Designing a nanobody against peptidyl-tRNA hydrolase

The target is peptidyl-tRNA hydrolase from Bacteroidota: MANNEPKQVLVWRADLRNSNGQKVRTGKIAAQLAHASLGAILNYNLCDYTKLPTPVRQWLEGRFTKICVSVDSEHELLEIYNKAIQTGINVKLIKDAGLTEFNGVPTLTCLCLGPDYPSVIDPITSHLRLL

The starting nanobody, numbered sequentially along its chain, is: QVQLVESGGGLVQPGGSLRLSCAASRSDISSYTMGWYRQAPGKERESVASHSSYGNTYYADSVKGRFTISRDNAKNTVYLQMNSLKPEDTAVYYCTTRDPNAPEPSWGQGTQVTVSS

The predicted pose of the binder on its target:
Amino acid sequence: MANNEPKQVLVWRADLRNSNGQKVRTGKIAAQLAHASLGAILNYNLCDYTKLPTPVRQWLEGRFTKICVSVDSEHELLEIYNKAIQTGINVKLIKDAGLTEFNGVPTLTCLCLGPDYPSVIDPITSHLRLL
Amino acid sequence: QVQLVESGGGLVQPGGSLRLSCAASRSDISSYTMGWYRQAPGKERESVASHSSYGNTYYADSVKGRFTISRDNAKNTVYLQMNSLKPEDTAVYYCTTRDPNAPEPSWGQGTQVTVSS
């Protein structure tokens, strides 16, 4: 019997490097993932709480469960995004302006799926490596 | 539970066009992501196009530039305009959606599209 507690799944691009060829700073990663998590919730009209989908309401009333995973390319990130659209899962894709870390080049960095039931999200993300 | 009924399938010559319709009932689909899938004999069901409630679209590479998904929320209906049809587009086309309150999707019964001379 699967755990049905709603969750968000955050997907980071682990291949990203800054202009010096180094890993993106931990604080930048944290801020980008926070942006994705908030952005996904803001897709909903929070002023009408009673009309939120059941798993979204349950998540907001619970522990805010989040799972962070990674992909190794923009292509893989977009595959996850497209699968979410195909299956009707709420998704927020983050494009960073690139001003501080990416030489001024707008860069797709991460996305957030959900909140939604694990049985709906897991087929898309369960093969991905934990961040 | 939403009910979905597809129509508009048929036989068409290569290069021709068809417009598929999916009428929804029992639920307002304005906040749903709506999709079209197809299944050819002996093949797995594949996603063709999807239209999120936010207006975002997905198209399979094999149909980009030829197929257009759209919706009319006032008629509670989603459409698939299929242009420049090829024999490879021959399949049963299914409308689908997922009620975001529930984990399981709903499917229509399908409509046959046959592209043949």
């Amino acid at each position: 019997m699967a755990n049905n507690e709603p969750k968000q799944v955050l997907v980071w691009r682990a291949d990203l490097r800054n202009s010096n060829g180094q890993k993106v700073r931990t604080g930048k990663i944290a801020a980008q993932l926070a942006h994705a998590s908030l952005g996904a919730i803001l897709n909903y009209n929070l002023c009408d709480y009673t009309k939120l989908p059941t798993p979204v309401r349950q998540w907001l009333e619970g522990r805010f469960t989040k799972i962070c995973v990674s992909v190794d390319s923009e292509h893989e990130l977009l595959e996850i995004y497209n699968k979410a659209i195909q299956t009707g899962i709420n998704v927020k894709l983050i494009k960073d302006a690139g001003l501080t870390e990416f030489n001024g080049v707008p860069t797709l960095t991460c996305l957030c799926l959900g909140p939604d039931y694990p049985s709906v999200i897991d087929p898309i993300t369960s093969h991905l490596r934990l961040l | 539970q939403v009910q979905l009924v597809e129509s508009g399938g048929g036989l068409v010559q290569p290069g021709g066009s068809l417009r598929l319709s999916c009428a929804a009932s029992r639920s307002d689909i304005s906040s749903y992501t709506m999709g079209w899938y197809r299944q050819a004999p002996g093949k797995e069901r594949e996603s063709v196009a999807s239209h999120s409630s936010y207006g975002n679209t997905y198209y399979a590479d094999s149909v980009k530039g030829r197929f257009t998904i759209s919706r009319d929320n006032a008629k509670n209906t989603v459409y698939l305009q299929m242009n420049s049809l090829k024999p490879e587009d021959t399949a049963v086309y299914y409308c689908t959606t997922r009620d975001p309150n529930a984990p399981e999707p709903s499917w229509g019964q399908g409509t046959q599209v046959t592209v043949s001379s």

Every structure and outcome here is a computed prediction rather than a measurement.

The first mutant carries Arg98→Thr in the binder's CDR3, and the predicted outcome is a large loss of target engagement. Arg98 forms a salt bridge with target Asp116 and rests against target Val120. Threonine has neither the charge nor the reach for this, which may be why the mutant finds no reliable binding position.

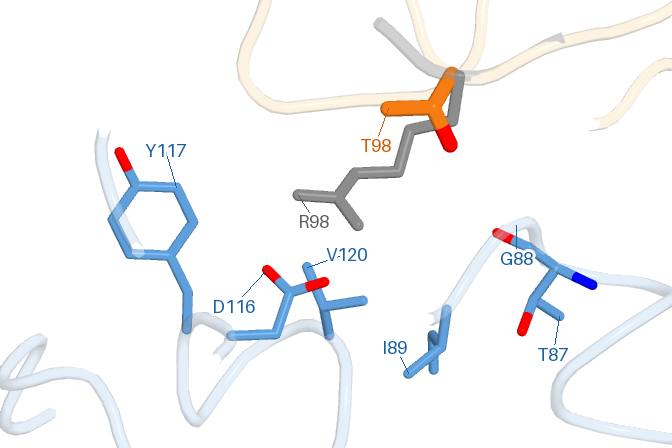
Arg98→Thr is overlaid on the earlier pose near target Asp116 and Val120, with the old side chain gray, the new one orange and target residues blue. In every panel, a dashed line is a polar contact in that particular model; only those that persist from model to model count as bonds in the text.

Pro103→Gly, also in CDR3, severely compromises predicted affinity. The proline lies against target Tyr117, whereas the glycine mutant cannot be placed with confidence. Exchanging the most constrained residue for the most flexible probably loosens the loop as well as removing a contact.

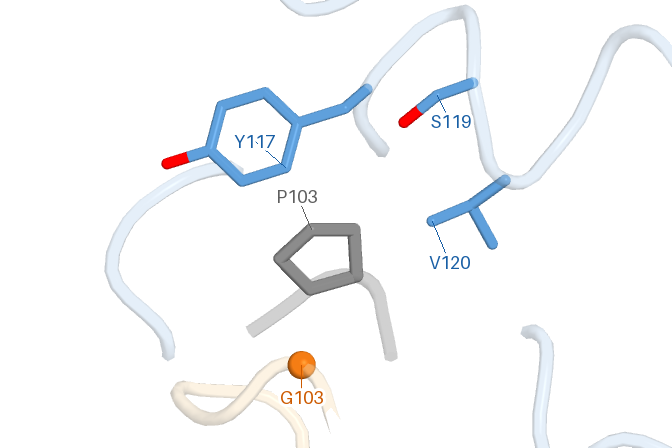
Pro103→Gly is shown with target Tyr117, Ser119 and Val120.

With Tyr54→Gly in CDR2, modelled binding drops sharply. The tyrosine leans on target Asn43 and hydrogen-bonds to target Asn90, a polar patch suited to a ring with a hydroxyl. Glycine has no side chain to offer, and no convincing complex emerges.

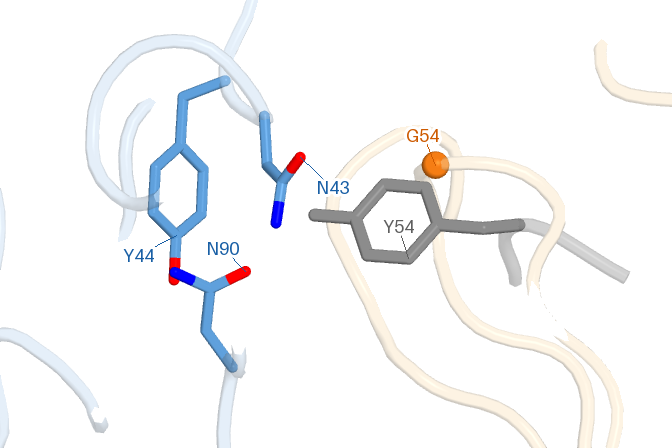
Tyr54→Gly is shown with target Asn43, Tyr44 and Asn90.

Calculations indicate that Asn56→Glu in CDR2 favors complex formation. Both residues hydrogen-bond to target Tyr81, but the longer, charged glutamate may be the better acceptor. Elsewhere, binder Arg98 gains a hydrogen bond to the backbone of target Gly88, while binder Tyr54 loses its bond to target Asn90 and binder Pro103 leaves target Tyr117. This mutant becomes the current lead.

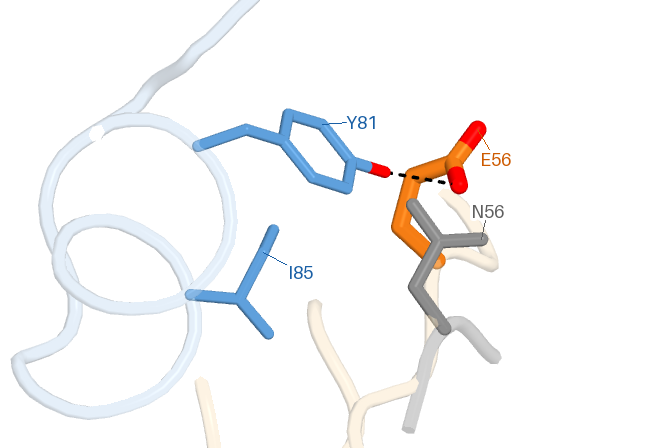
Asn56→Glu is shown with target Tyr81 and Ile85.

For Pro100→Ala in CDR3, the predicted result is a large loss against the current lead. Alanine still meets target Pro53, but binder Tyr58, Arg98 and Asn101 lose hydrogen bonds to target Gln86, Gly88 and Tyr117, respectively. A new salt bridge from binder Asp28 to target Lys51 and a bond from binder Ser50 to the target Gln86 backbone do not compensate. Proline's value may lie in shaping the loop.

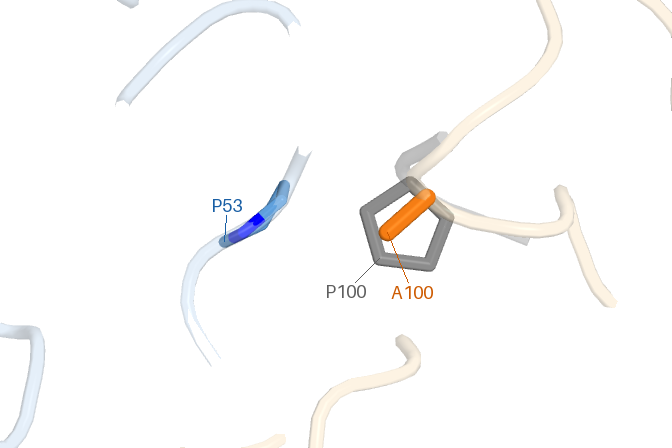
Pro100→Ala is shown with target Pro53.

Arg98→Tyr in CDR3 greatly weakens expected affinity. The arginine engages target Gly88, Asp116 and Val120, and with tyrosine the complex becomes uncertain. Since small and large neutral replacements fare alike, the positive charge facing Asp116 is probably what matters.

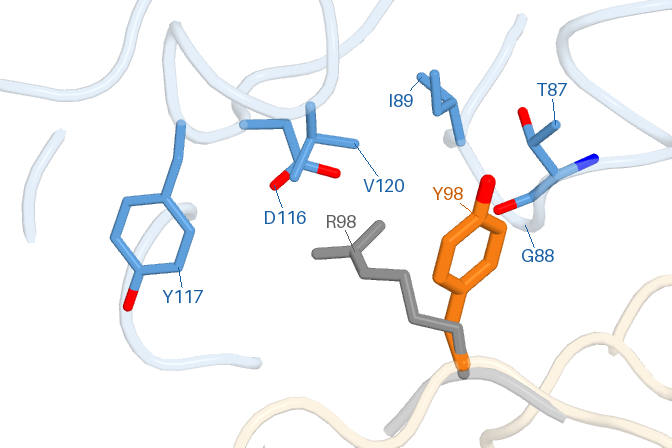
Arg98→Tyr is overlaid on the earlier pose near target Gly88, Asp116 and Val120.

The next mutant has Glu56→Leu in CDR2, and binding falls in the model. Leucine trades the hydrogen bond to target Tyr81 for nonpolar contact with that residue and target Ile85. Binder Tyr54 recovers its bond to target Asn90, while binder Arg98 loses its bond to target Gly88. Hydrophobic packing appears to be a poor substitute for the carboxylate.

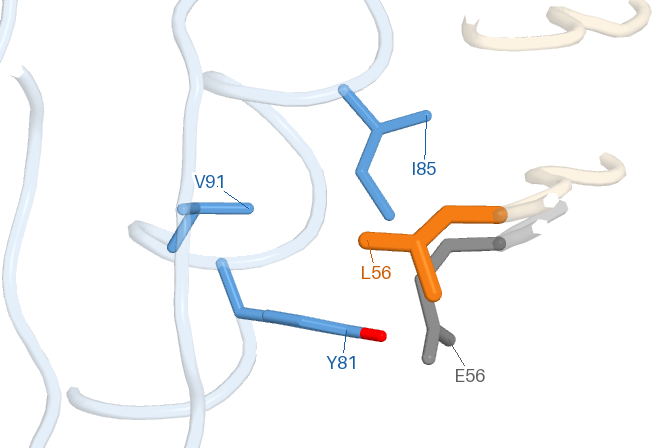
Glu56→Leu is shown with target Tyr81, Ile85 and Val91.

By calculation, Glu56→Ser at the same position disfavors the complex. Serine keeps a hydrogen bond to target Tyr81, so the contacts alone do not explain the decline. Glutamate's advantage over asparagine, leucine and serine suggests that its charge, perhaps with its reach, is useful here.

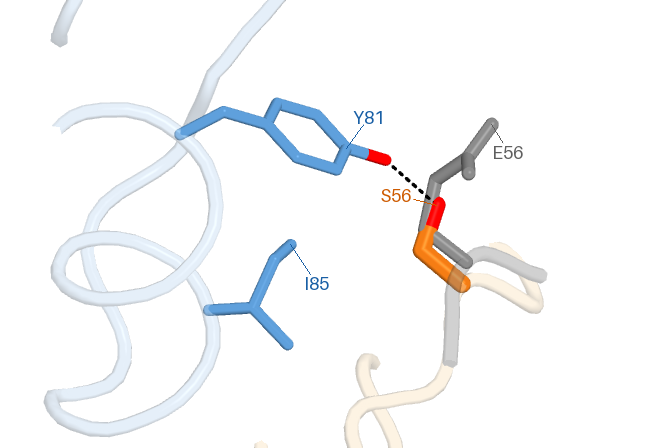
Glu56→Ser is shown with target Tyr81 and Ile85.

The predicted outcome of Thr33→Tyr in CDR1 is an improvement. Threonine touches only target Gly88, whereas tyrosine spreads across target Gln86, Thr87 and Gly88 and hydrogen-bonds to the Gln86 backbone. A target helix ends here, and such ends often leave carbonyls free to accept bonds. Binder Tyr37 also bonds to that backbone, and binder Asn101 and Pro103 settle against target Thr54 and Tyr117, respectively. The current lead now carries Tyr33 and Glu56.

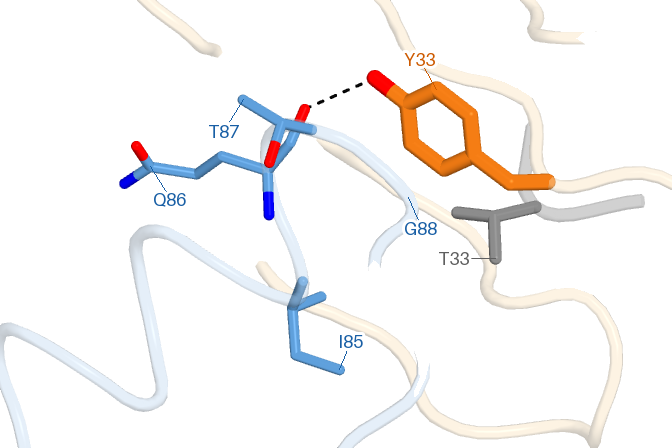
Thr33→Tyr is shown with target Ile85, Gln86, Thr87 and Gly88.

Ser50→Met in CDR2 strongly compromises computed affinity. Serine sits against target Ile85, and methionine extends that contact to target Gln86. However, binder Tyr33 gives up target Gln86 and Thr87 and shifts toward target Ile85 and Ile89. The larger side chain seems to crowd its neighbor out of a better position.

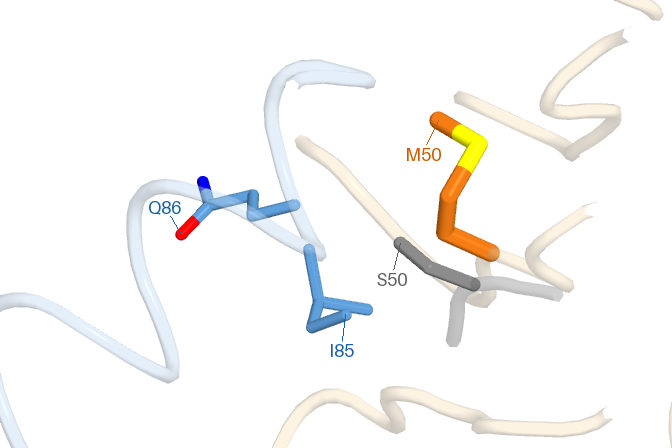
Ser50→Met is shown with target Ile85 and Gln86.

With Pro100→Val in CDR3, predicted binding drops steeply. Valine preserves the contact with target Pro53, but binder Asn101 loses its packing against target Thr54 and its backbone hydrogen bond to target Tyr117. Alanine costs that same bond, supporting the inference that the rigid proline positions the next residue.

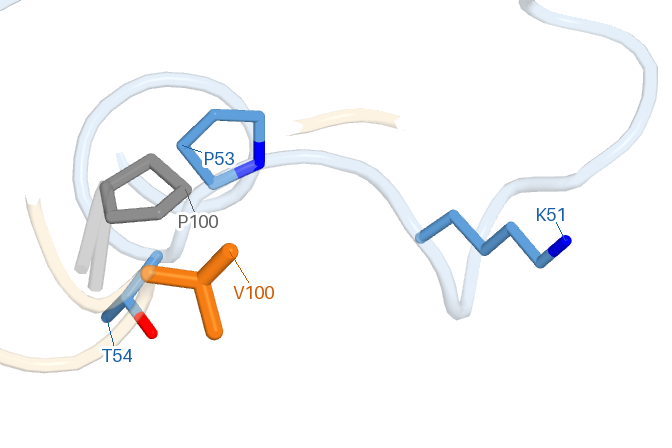
Pro100→Val is shown with target Lys51, Pro53 and Thr54.

Calculations indicate that Tyr33→Leu in CDR1 heavily disfavors complex formation. Where tyrosine covers target Gln86 through Gly88, leucine yields no dependable arrangement. It lacks the hydroxyl, and its branched shape may fit this surface less well than a flat ring.

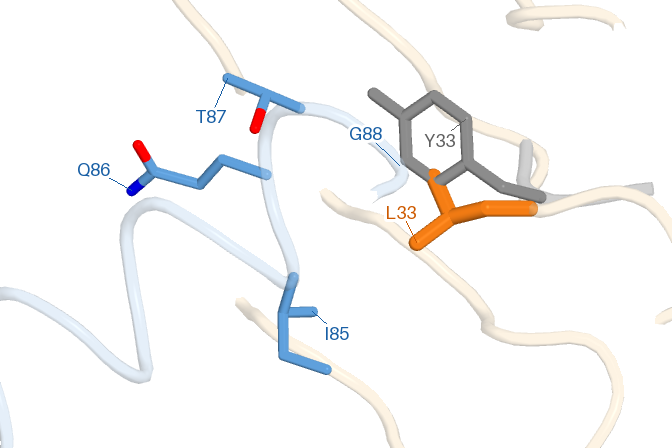
Tyr33→Leu is shown with target Ile85, Gln86, Thr87 and Gly88.

For Tyr58→Glu in CDR2, the computed outcome is a loss of engagement. Tyrosine lies along target Asn82, Ile85 and Gln86 and hydrogen-bonds to the last of these. Glutamate retains only the Ile85 contact, suggesting that this helix face prefers a broad aromatic partner.

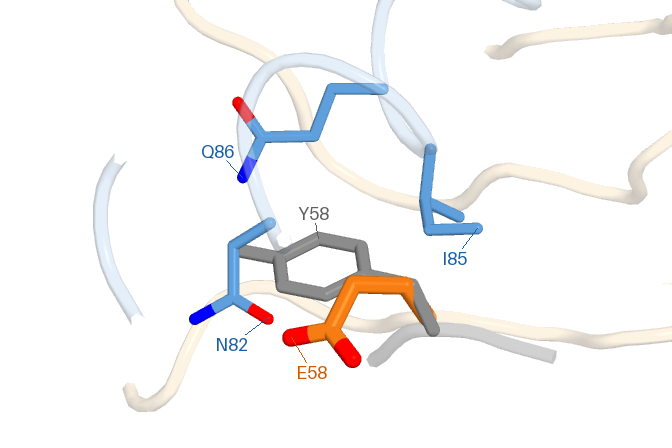
Tyr58→Glu is shown with target Asn82, Ile85 and Gln86.

Ala102→Tyr in CDR3 boosts predicted affinity. Both residues merely graze target Tyr117, so the contacts leave the gain unexplained. Tyr102 joins Tyr33 and Glu56 in the current lead.

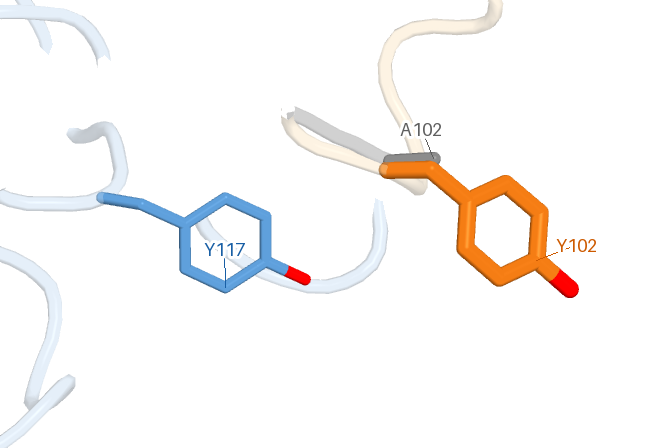
Ala102→Tyr is shown with target Tyr117.

With Tyr33→Gly in CDR1, modelled binding declines. The tyrosine's hold on target Gln86 through Gly88 disappears, and glycine makes no lasting contact. Binder Tyr37 also loses its bond to target Gln86, and binder Asn101 its packing against target Thr54, although binder Glu56 picks up a bond to target Tyr81 that the current lead lacks. The ring appears to support contacts beyond its own.

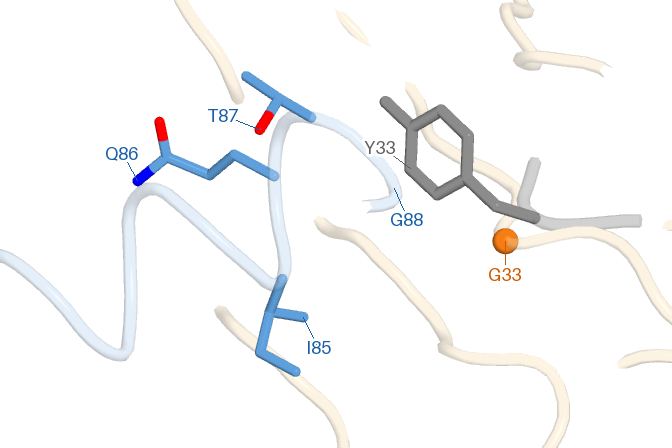
Tyr33→Gly is shown with target Ile85, Gln86, Thr87 and Gly88.

The best design overall combines Thr33→Tyr, Asn56→Glu and Ala102→Tyr. Its interface is modelled with confidence, and it is predicted to bind far better than the starting nanobody.

Its sequence is: QVQLVESGGGLVQPGGSLRLSCAASRSDISSYYMGWYRQAPGKERESVASHSSYGETYYADSVKGRFTISRDNAKNTVYLQMNSLKPEDTAVYYCTTRDPNYPEPSWGQGTQVTVSS

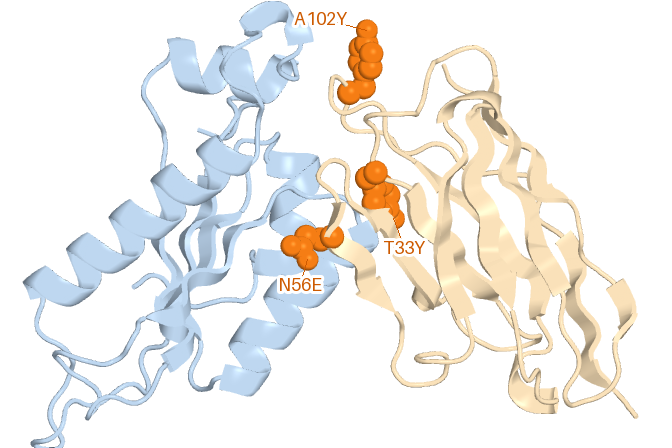
The final complex shows the target in pale blue and the binder in pale orange, with side chains that differ from the start as orange spheres.

The predictions favor a binder that covers the target's helix and its end, from Asn82 to Gly88, with side chains able both to pack and to hydrogen-bond. Binder Tyr33 and Tyr58 do this, aided by framework Tyr37 and Ser47, with a small serine at position 50 apparently leaving room. Binder Tyr54 adds a ring against target Asn43 and Asn90 and, in the final design, a bond to the target Val91 backbone. Glutamate is preferred at binder position 56 and tyrosine at 102, though neither makes a firm contact in the final complex.

In the binder's CDR3, the predictions favor a long, positive Arg98 facing target Asp116, a polar Asn101 bonding to target Thr54 and Tyr117, and prolines at 100 and 103 that probably hold the loop's shape. They argue against neutralizing position 98, replacing those prolines, adding bulk at 50, or removing the rings at 33, 54 and 58.